Student: The target is a DUF3783 domain-containing protein from Clostridium.

Target sequence: MLENKKCILAYGLDVVELMKLQQAKVKIIRVTEDMGKVLVKDILAGSTDKIASDKLPKNEKFVIFNNLSNMQMELAMALTTRILKKKPVLATVTETSLDWEFEYLIEHLLEEREWHKTNKGSAMRHEQE

Starting minibinder sequence: GKSLFEKLYEAFFENGDGIVKLEEINEKFEAAENVDLTKKEKKEVKKYLKEIIKILEKKGLLKENQ

The two are predicted to dock like this:
């Protein structure tokens, strides 16, 4: 059974940004460009496998929360916003995404962001404005 | 871009009066131990934090006691 640890997955953050994010007092797991084919659940379990991928973006930052309380998440989001000059993609790990390759999760989050920019959320897709 | 040294130095100059408490710098040493940095990155960060302490001491901007 996979242990559901309180942690933050960080992709694309530099050394100082990672150090500042540690102020959230939650374990930070650094995901690197060469981990794109690793399953999210395996990353959470501590896998350091290097399974190459050329699909991960080079100029995007992701901060993905795992099993944080609402209070912890609000504090971590506020801290992330203060630390990063460029707005990162913020998300949570879900039961569904645990079985995804990290690159698939990233692609999903970017598509979701682009869809929301165009449509102002999925619920608005059917509205007549 | 800014170098790692410049980024670390700027991280400690957010104080309004320019004076930095040693405990604030010690928190950065702890952060470096608790983040997934490579051994090389940890060594560089610790080296630069020690250099920053020396610079602040020379300028009289480091508060060590209290």
């Amino acid at each position: 059974m996979l242990e559901n640890k309180k942690c933050i997955l960080a992709y694309g953050l530099d050394v100082v940004e990672l150090m500042k994010l540690q102020q959230a007092k939650v374990k930070i797991i650094r995901v690197t460009e060469d981990m794109g084919k690793v399953l999210v659940k395996d990353i959470l379990a501590g896998s350091t496998d290097k399974i190459a991928s050329d699909k991960l973006p080079k100029n995007e930052k992701f901060v993905i929360f795992n099993n944080l309380s609402n209070m912890q998440m609000e504090l971590a989001m506020a801290l992330t916003t203060r630390i990063l000059k460029k707005k990162p993609v913020l998300a949570t790990v879900t039961e569904t995404s645990l079985d995804w390759e990290f690159e698939y999760l990233i692609e999903h989050l970017l598509e979701e962001r682009e869809w929301h920019k165009t449509n102002k959320g999925s619920a608005m897709r059917h509205e007549q404005e | 871009g800014k170098s790692l040294f410049e980024k670390l130095y700027e991280a400690f100059f957010e104080n309004g009066d320019g004076i930095v408490k040693l405990e604030e710098i010690n928190e950065k040493f702890e952060a470096a131990e608790n983040v997934d940095l490579t051994k090389k990155e940890k060594k560089e960060v610790k080296k630069y934090l020690k250099e920053i302490i020396k610079i602040l001491e020379k300028k009289g901007l480091l508060k060590e006691n209290q």

Tutor: All structures and binding effects here are model predictions, so experiments might show something different.

Student: Is the interaction likely to be reinforced by mutating the binder's alanine 31 to asparagine?

Tutor: No, it is likely to be badly undermined. Ala31, in the second helix, rests against target Met19 and Gln22, while the variant has no reliable docked position. A polar amide may be a poor neighbour for the greasy methionine.

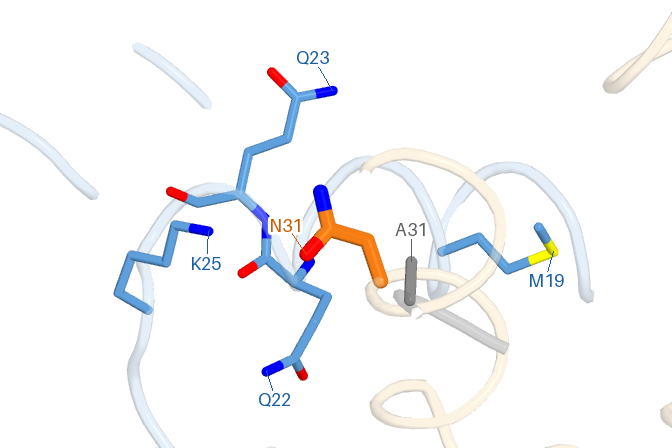
Alanine 31 to asparagine, overlaid on the earlier pose near target Met19, Gln22 and Gln23, with the old side chain gray, the new one orange and target residues blue. Throughout, dashed lines are the polar contacts of just the one model drawn; some don't hold up in repeat predictions, and the text doesn't count them.

Student: True or false: alanine 32 to lysine would boost affinity.

Tutor: False; predicted affinity drops sharply. Binder Ala32 only grazes target Met19, and with lysine the model cannot settle on a complex. Perhaps a long, charged chain has no room there. We keep the starting design.

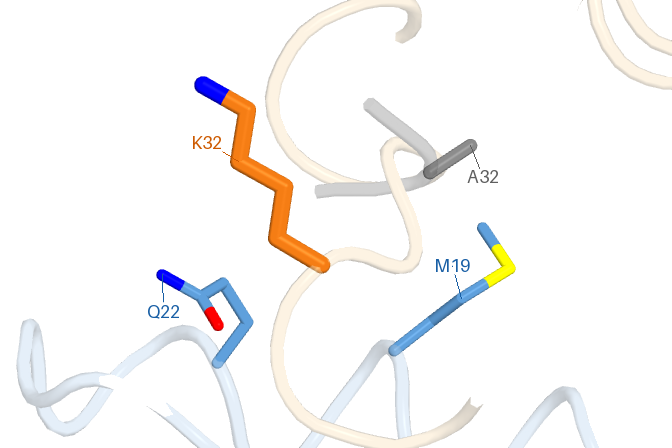
Alanine 32 to lysine, overlaid on the earlier pose near target Met19 and Gln22.

Student: Should isoleucine 19 to threonine go into the design?

Tutor: Yes; it is predicted to boost binding, and becomes the current lead. Neither residue at this binder loop position keeps hold of the target. Elsewhere, binder Lys2 moves away from the similarly charged target Lys85, while binder Asp36 loses a backbone hydrogen bond to target Arg30. Those shifts don't clearly explain the gain.

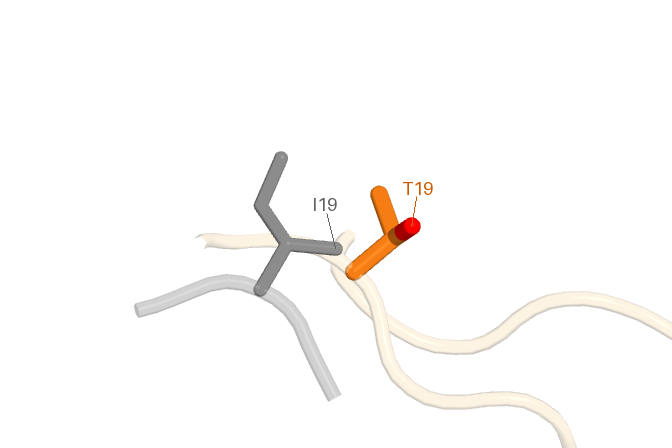
Isoleucine 19 to threonine, with no target residue close enough to draw.

Student: Does binding rise after glutamate 23 to serine?

Tutor: No, predicted binding falls steeply. Binder Glu23 has no lasting target contact, yet the variant fails to dock convincingly. The contacts offer no explanation, though serine might weaken the second helix, where it sits.

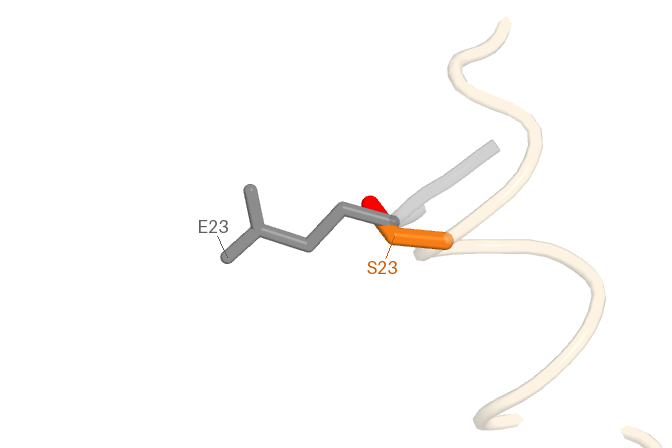
Glutamate 23 to serine, with no target residue within drawing range.

Student: If we changed alanine 32 to serine and leucine 37 to asparagine, would binding suffer?

Tutor: Yes, it is expected to suffer greatly. Binder Ala32 skims target Met19, and Leu37, in the loop after the second helix, leans on target Val15. With both polar, no dependable pose emerges. Lost hydrophobic packing is plausible, but neither mutation can be singled out.

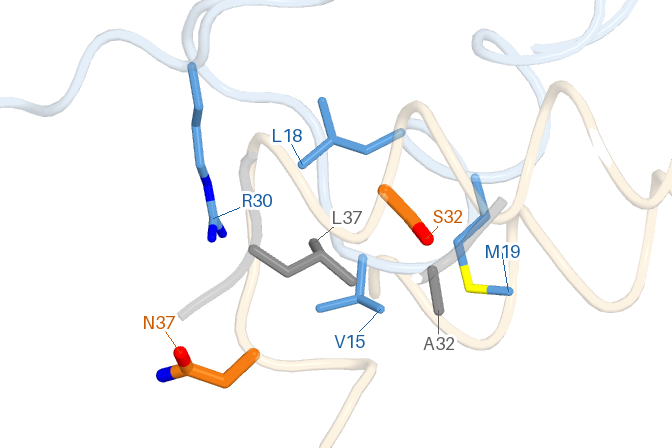
Leucine 37 to asparagine and alanine 32 to serine, overlaid on the earlier pose near target Val15, Leu18, Met19 and Arg30.

Student: Are phenylalanine 12 to arginine and glutamate 41 to leucine likely to reinforce the interaction?

Tutor: No, they are likely to weaken it severely, leaving the docking uncertain. Binder Glu41, in the third helix, touches target Val15 and forms a salt bridge with target Arg30, which leucine cannot do. Binder Phe12 has no steady partner on the target but might support the fold, so either mutation could be responsible.

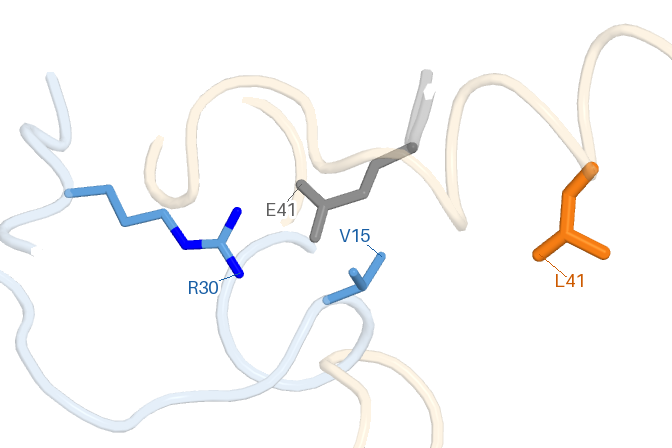
Glutamate 41 to leucine, overlaid on the earlier pose near target Val15 and Arg30.

Student: True or false: alanine 31 to isoleucine would raise affinity.

Tutor: False; predicted affinity stays about level, so the current lead stands. Isoleucine meets target Met19 and Gln22 just as alanine does, while binder Asn34 loses touch with Gln22. This suggests that asparagine's problem here is polarity more than size.

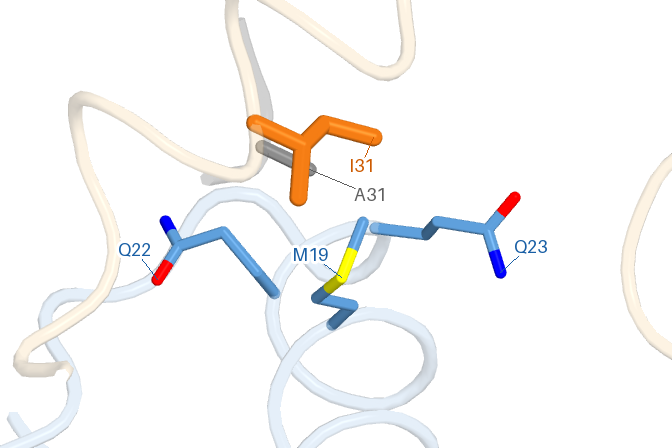
Alanine 31 to isoleucine, beside target Met19, Gln22 and Gln23.

Student: Should we adopt valine 35 to tyrosine?

Tutor: No; it seems to undermine binding heavily in the model. Binder Val35 nestles from its loop against target Leu18 and Gln22, whereas the tyrosine variant finds no trustworthy placement. The ring may be too bulky.

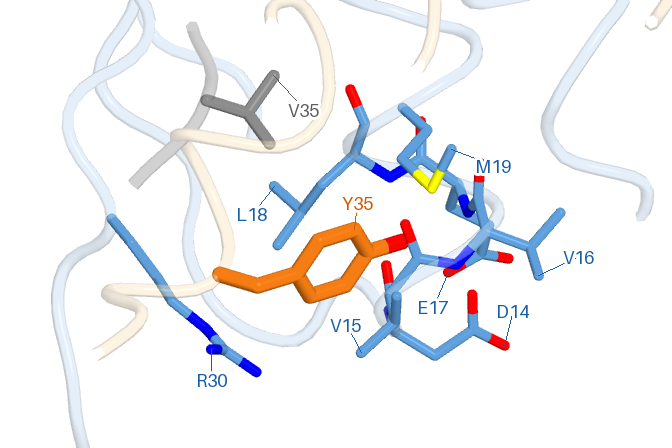
Valine 35 to tyrosine, overlaid on the earlier pose near target Val15, Leu18, Met19 and Arg30.

Student: Does binding rise after lysine 7 to glutamate together with glutamate 41 to aspartate?

Tutor: No, computed binding plunges, and no clear complex forms. In the current lead, binder Lys7 in the first helix lies against target Val16, and binder Glu41 contacts target Val15 and Arg30. Reversing one charge and shortening the other side chain could disturb both sites.

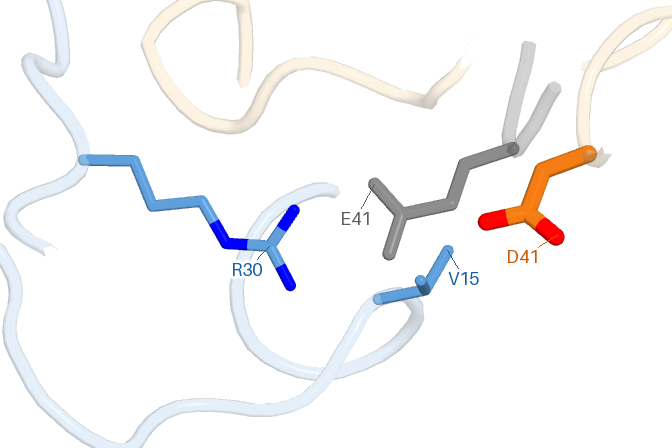
Glutamate 41 to aspartate, overlaid on the earlier pose near target Val15 and Arg30.

Student: Would binding suffer with lysine 28 to phenylalanine plus alanine 31 to isoleucine?

Tutor: No, it is predicted to improve, and both join the current lead. Phe28, in the second helix, touches target Met19 as lysine did, and Ile31 keeps Met19 and Gln22. Binder Asp36 regains its backbone hydrogen bond to target Arg30, while binder Leu8 leaves Met19 and Asn34 leaves Gln22.

Isoleucine alone changes little, which points to phenylalanine, possibly with isoleucine's help. An aromatic ring probably suits methionine's nonpolar side chain better than a charged lysine does.

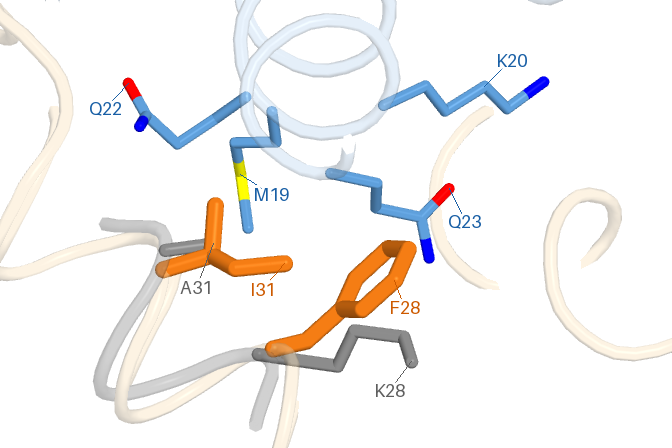
Lysine 28 to phenylalanine and alanine 31 to isoleucine, beside target Met19, Lys20, Gln22 and Gln23.

Student: Is the interaction likely to be strengthened by leucine 37 to arginine with valine 45 to threonine?

Tutor: No, it is likely to be much weaker, with no credible docking. Binder Leu37 now covers target Val15 and Met19, and Val45 in the third helix also meets Met19. Both mutations bring polarity to this hydrophobic patch, and arginine might repel target Arg30, but their effects cannot be separated.

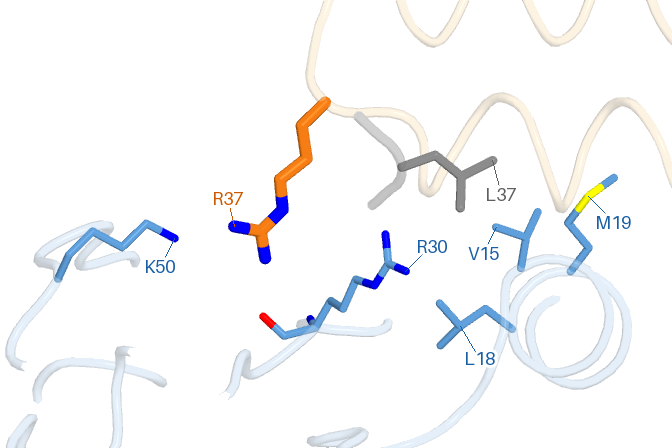
Leucine 37 to arginine, overlaid on the earlier pose near target Val15, Leu18, Met19 and Arg30.

Student: True or false: asparagine 26 to glutamate would boost affinity.

Tutor: False; computed affinity hardly moves. Neither side chain at this spot in the binder's second helix engages the target consistently, so the added charge presumably has little to act on. We keep asparagine.

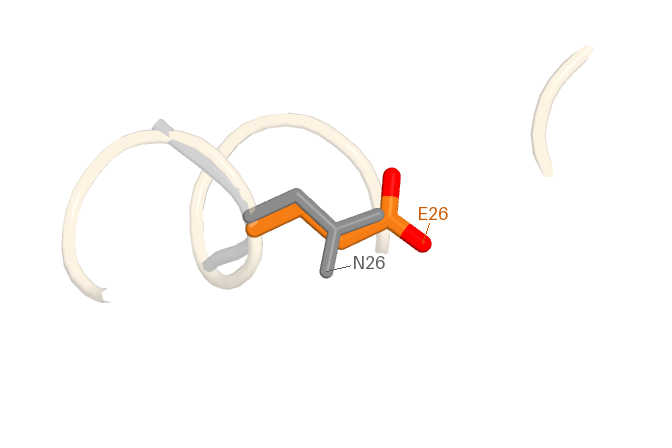
Asparagine 26 to glutamate, with no target residue near enough to show.

Student: Should aspartate 36 to tyrosine go in?

Tutor: It's optional; predicted binding is essentially unaffected, so the current lead keeps aspartate. Tyrosine retains the loop's packing and backbone hydrogen bond with target Arg30, reaches target Leu18, Gln22 and Ile28, and hydrogen bonds to Gln22. Binder Phe28 also picks up target Gln23, though binder Val35 loses Gln22. A broader interface need not score as a better one.

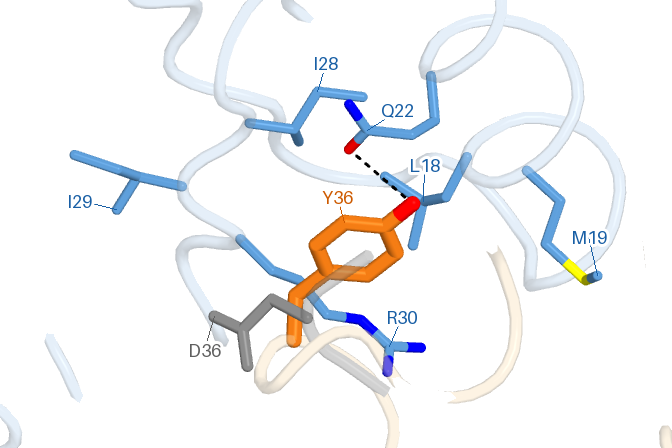
Aspartate 36 to tyrosine, beside target Leu18, Gln22, Ile28 and Arg30.

Student: Does binding rise after valine 35 to methionine?

Tutor: No, it falls a long way in the prediction. Methionine keeps target Leu18 and Gln22 and adds Met19, but neighbouring binder Asp36 loses both its packing and its hydrogen bond with target Arg30. As with tyrosine, a larger side chain may keep this loop from seating properly.

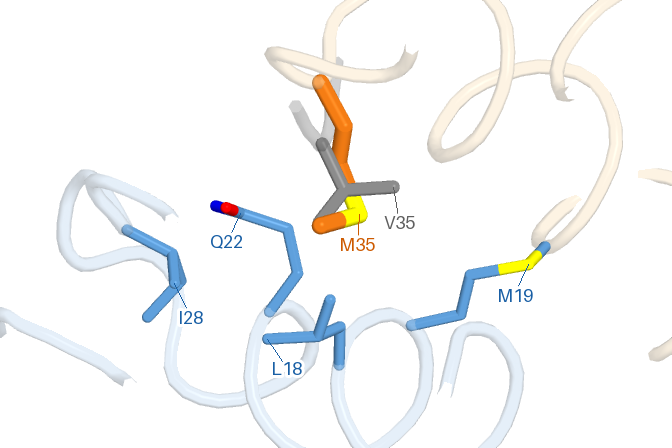
Valine 35 to methionine, beside target Leu18, Met19, Gln22 and Ile28.

Student: If we changed leucine 37 to isoleucine, would binding suffer?

Tutor: No, modelled binding improves, making this the current lead. Isoleucine holds target Val15 but gives up Met19, and binder Asp36 loses its backbone hydrogen bond to target Arg30. The contacts don't account for the gain; perhaps the different branching suits the loop while keeping it hydrophobic.

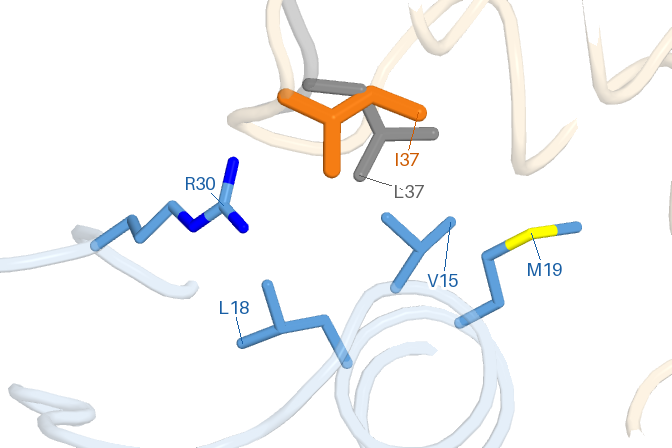
Leucine 37 to isoleucine, beside target Val15, Leu18, Met19 and Arg30.

Student: Is glutamate 27 to threonine likely to reinforce the interaction?

Tutor: No, it likely leaves it much as it is. Binder Glu27, in the second helix, just brushes target Gln23, and threonine makes no regular contact. Such a marginal touch apparently matters little, and glutamate stays.

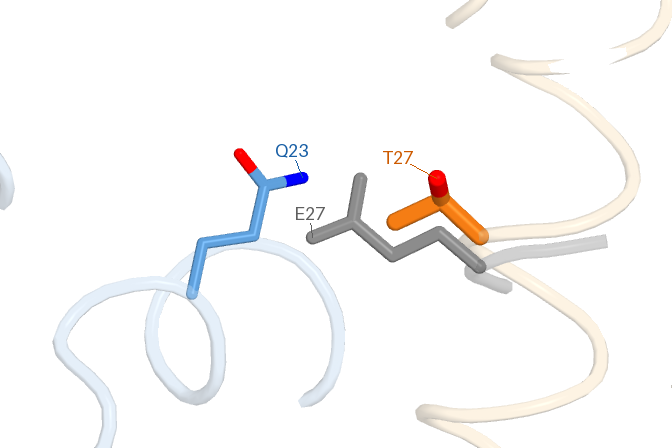
Glutamate 27 to threonine, near target Gln23.

Student: True or false: on the current lead, lysine 7 to glutamate with glutamate 41 to aspartate would boost affinity.

Tutor: False; predicted affinity again drops sharply, this time with a pose to examine. Binder Lys7's salt bridge to target Asp14 becomes a meeting of negative charges, and the shorter Asp41 loses the bridge to target Arg30. The two still touch target Val16 and Val15 respectively, while binder Leu8 regains Met19 and Val35 loses Gln22. The broken charge pairs are the probable cause, in unknown shares.

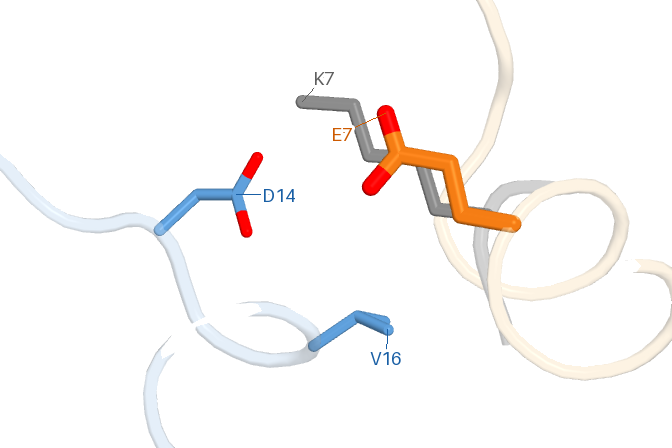
Lysine 7 to glutamate, beside target Asp14 and Val16.

Student: Should valine 35 to tyrosine go into this version?

Tutor: No; it is again predicted to damage binding badly. Valine's fit against target Leu18 and Gln22 gives way to an unresolved pose, supporting the idea that space here is tight.

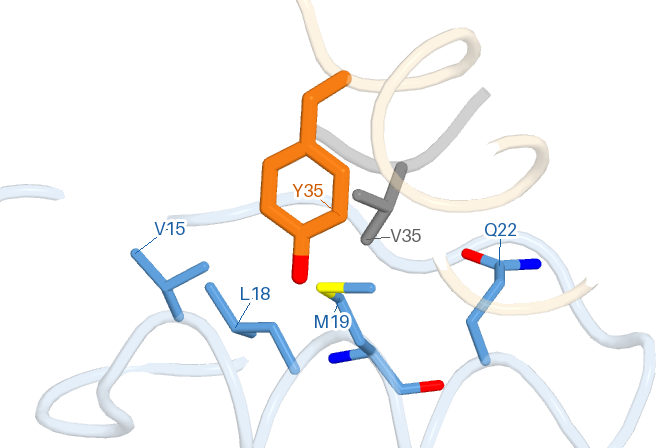
Valine 35 to tyrosine, overlaid on the earlier pose near target Val15, Leu18, Met19 and Gln22.

Student: Which design comes out best overall?

Tutor: The one combining isoleucine 19 to threonine, lysine 28 to phenylalanine, alanine 31 to isoleucine and leucine 37 to isoleucine. It is predicted to bind far better than the start, with a confidently modelled interface.

Final sequence: GKSLFEKLYEAFFENGDGTVKLEEINEFFEIAENVDITKKEKKEVKKYLKEIIKILEKKGLLKENQ

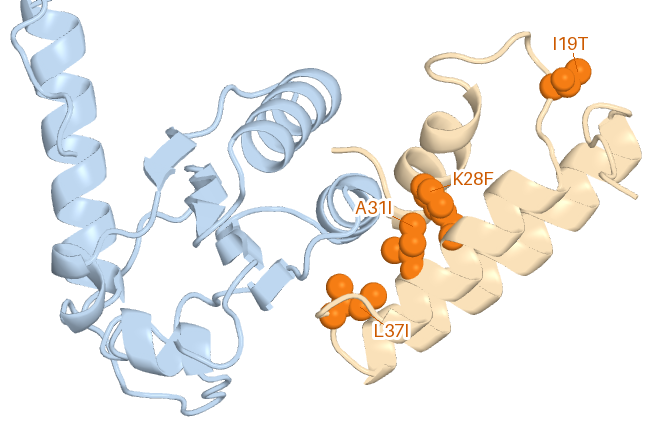
The final complex, with the target pale blue, the binder pale orange and side chains that differ from the start as orange spheres.

Student: So what does this target want from a binder?

Tutor: The predictions favor nonpolar cover for the target helix carrying Val15, Val16, Leu18, Met19 and Gln22. Binder Phe28, Ile31 and Val45 surround Met19, Leu4 and Ile37 meet Val15, and Leu8 meets Val16. Against Leu18 and Gln22, binder position 35 does best with compact valine.

Around that patch, they favor complementary charges: binder Lys7 for target Asp14, and the full reach of Glu41 for target Arg30. In the final model, binder Glu14 also pairs with target Lys20, and binder Asp36 hydrogen bonds to Arg30's backbone.

They argue against bulk at binder position 35, asparagine at 31, lysine at 32 and serine at 23. Polar replacements at 37 and disrupted salt bridges also fare poorly, though that evidence comes only from paired mutations.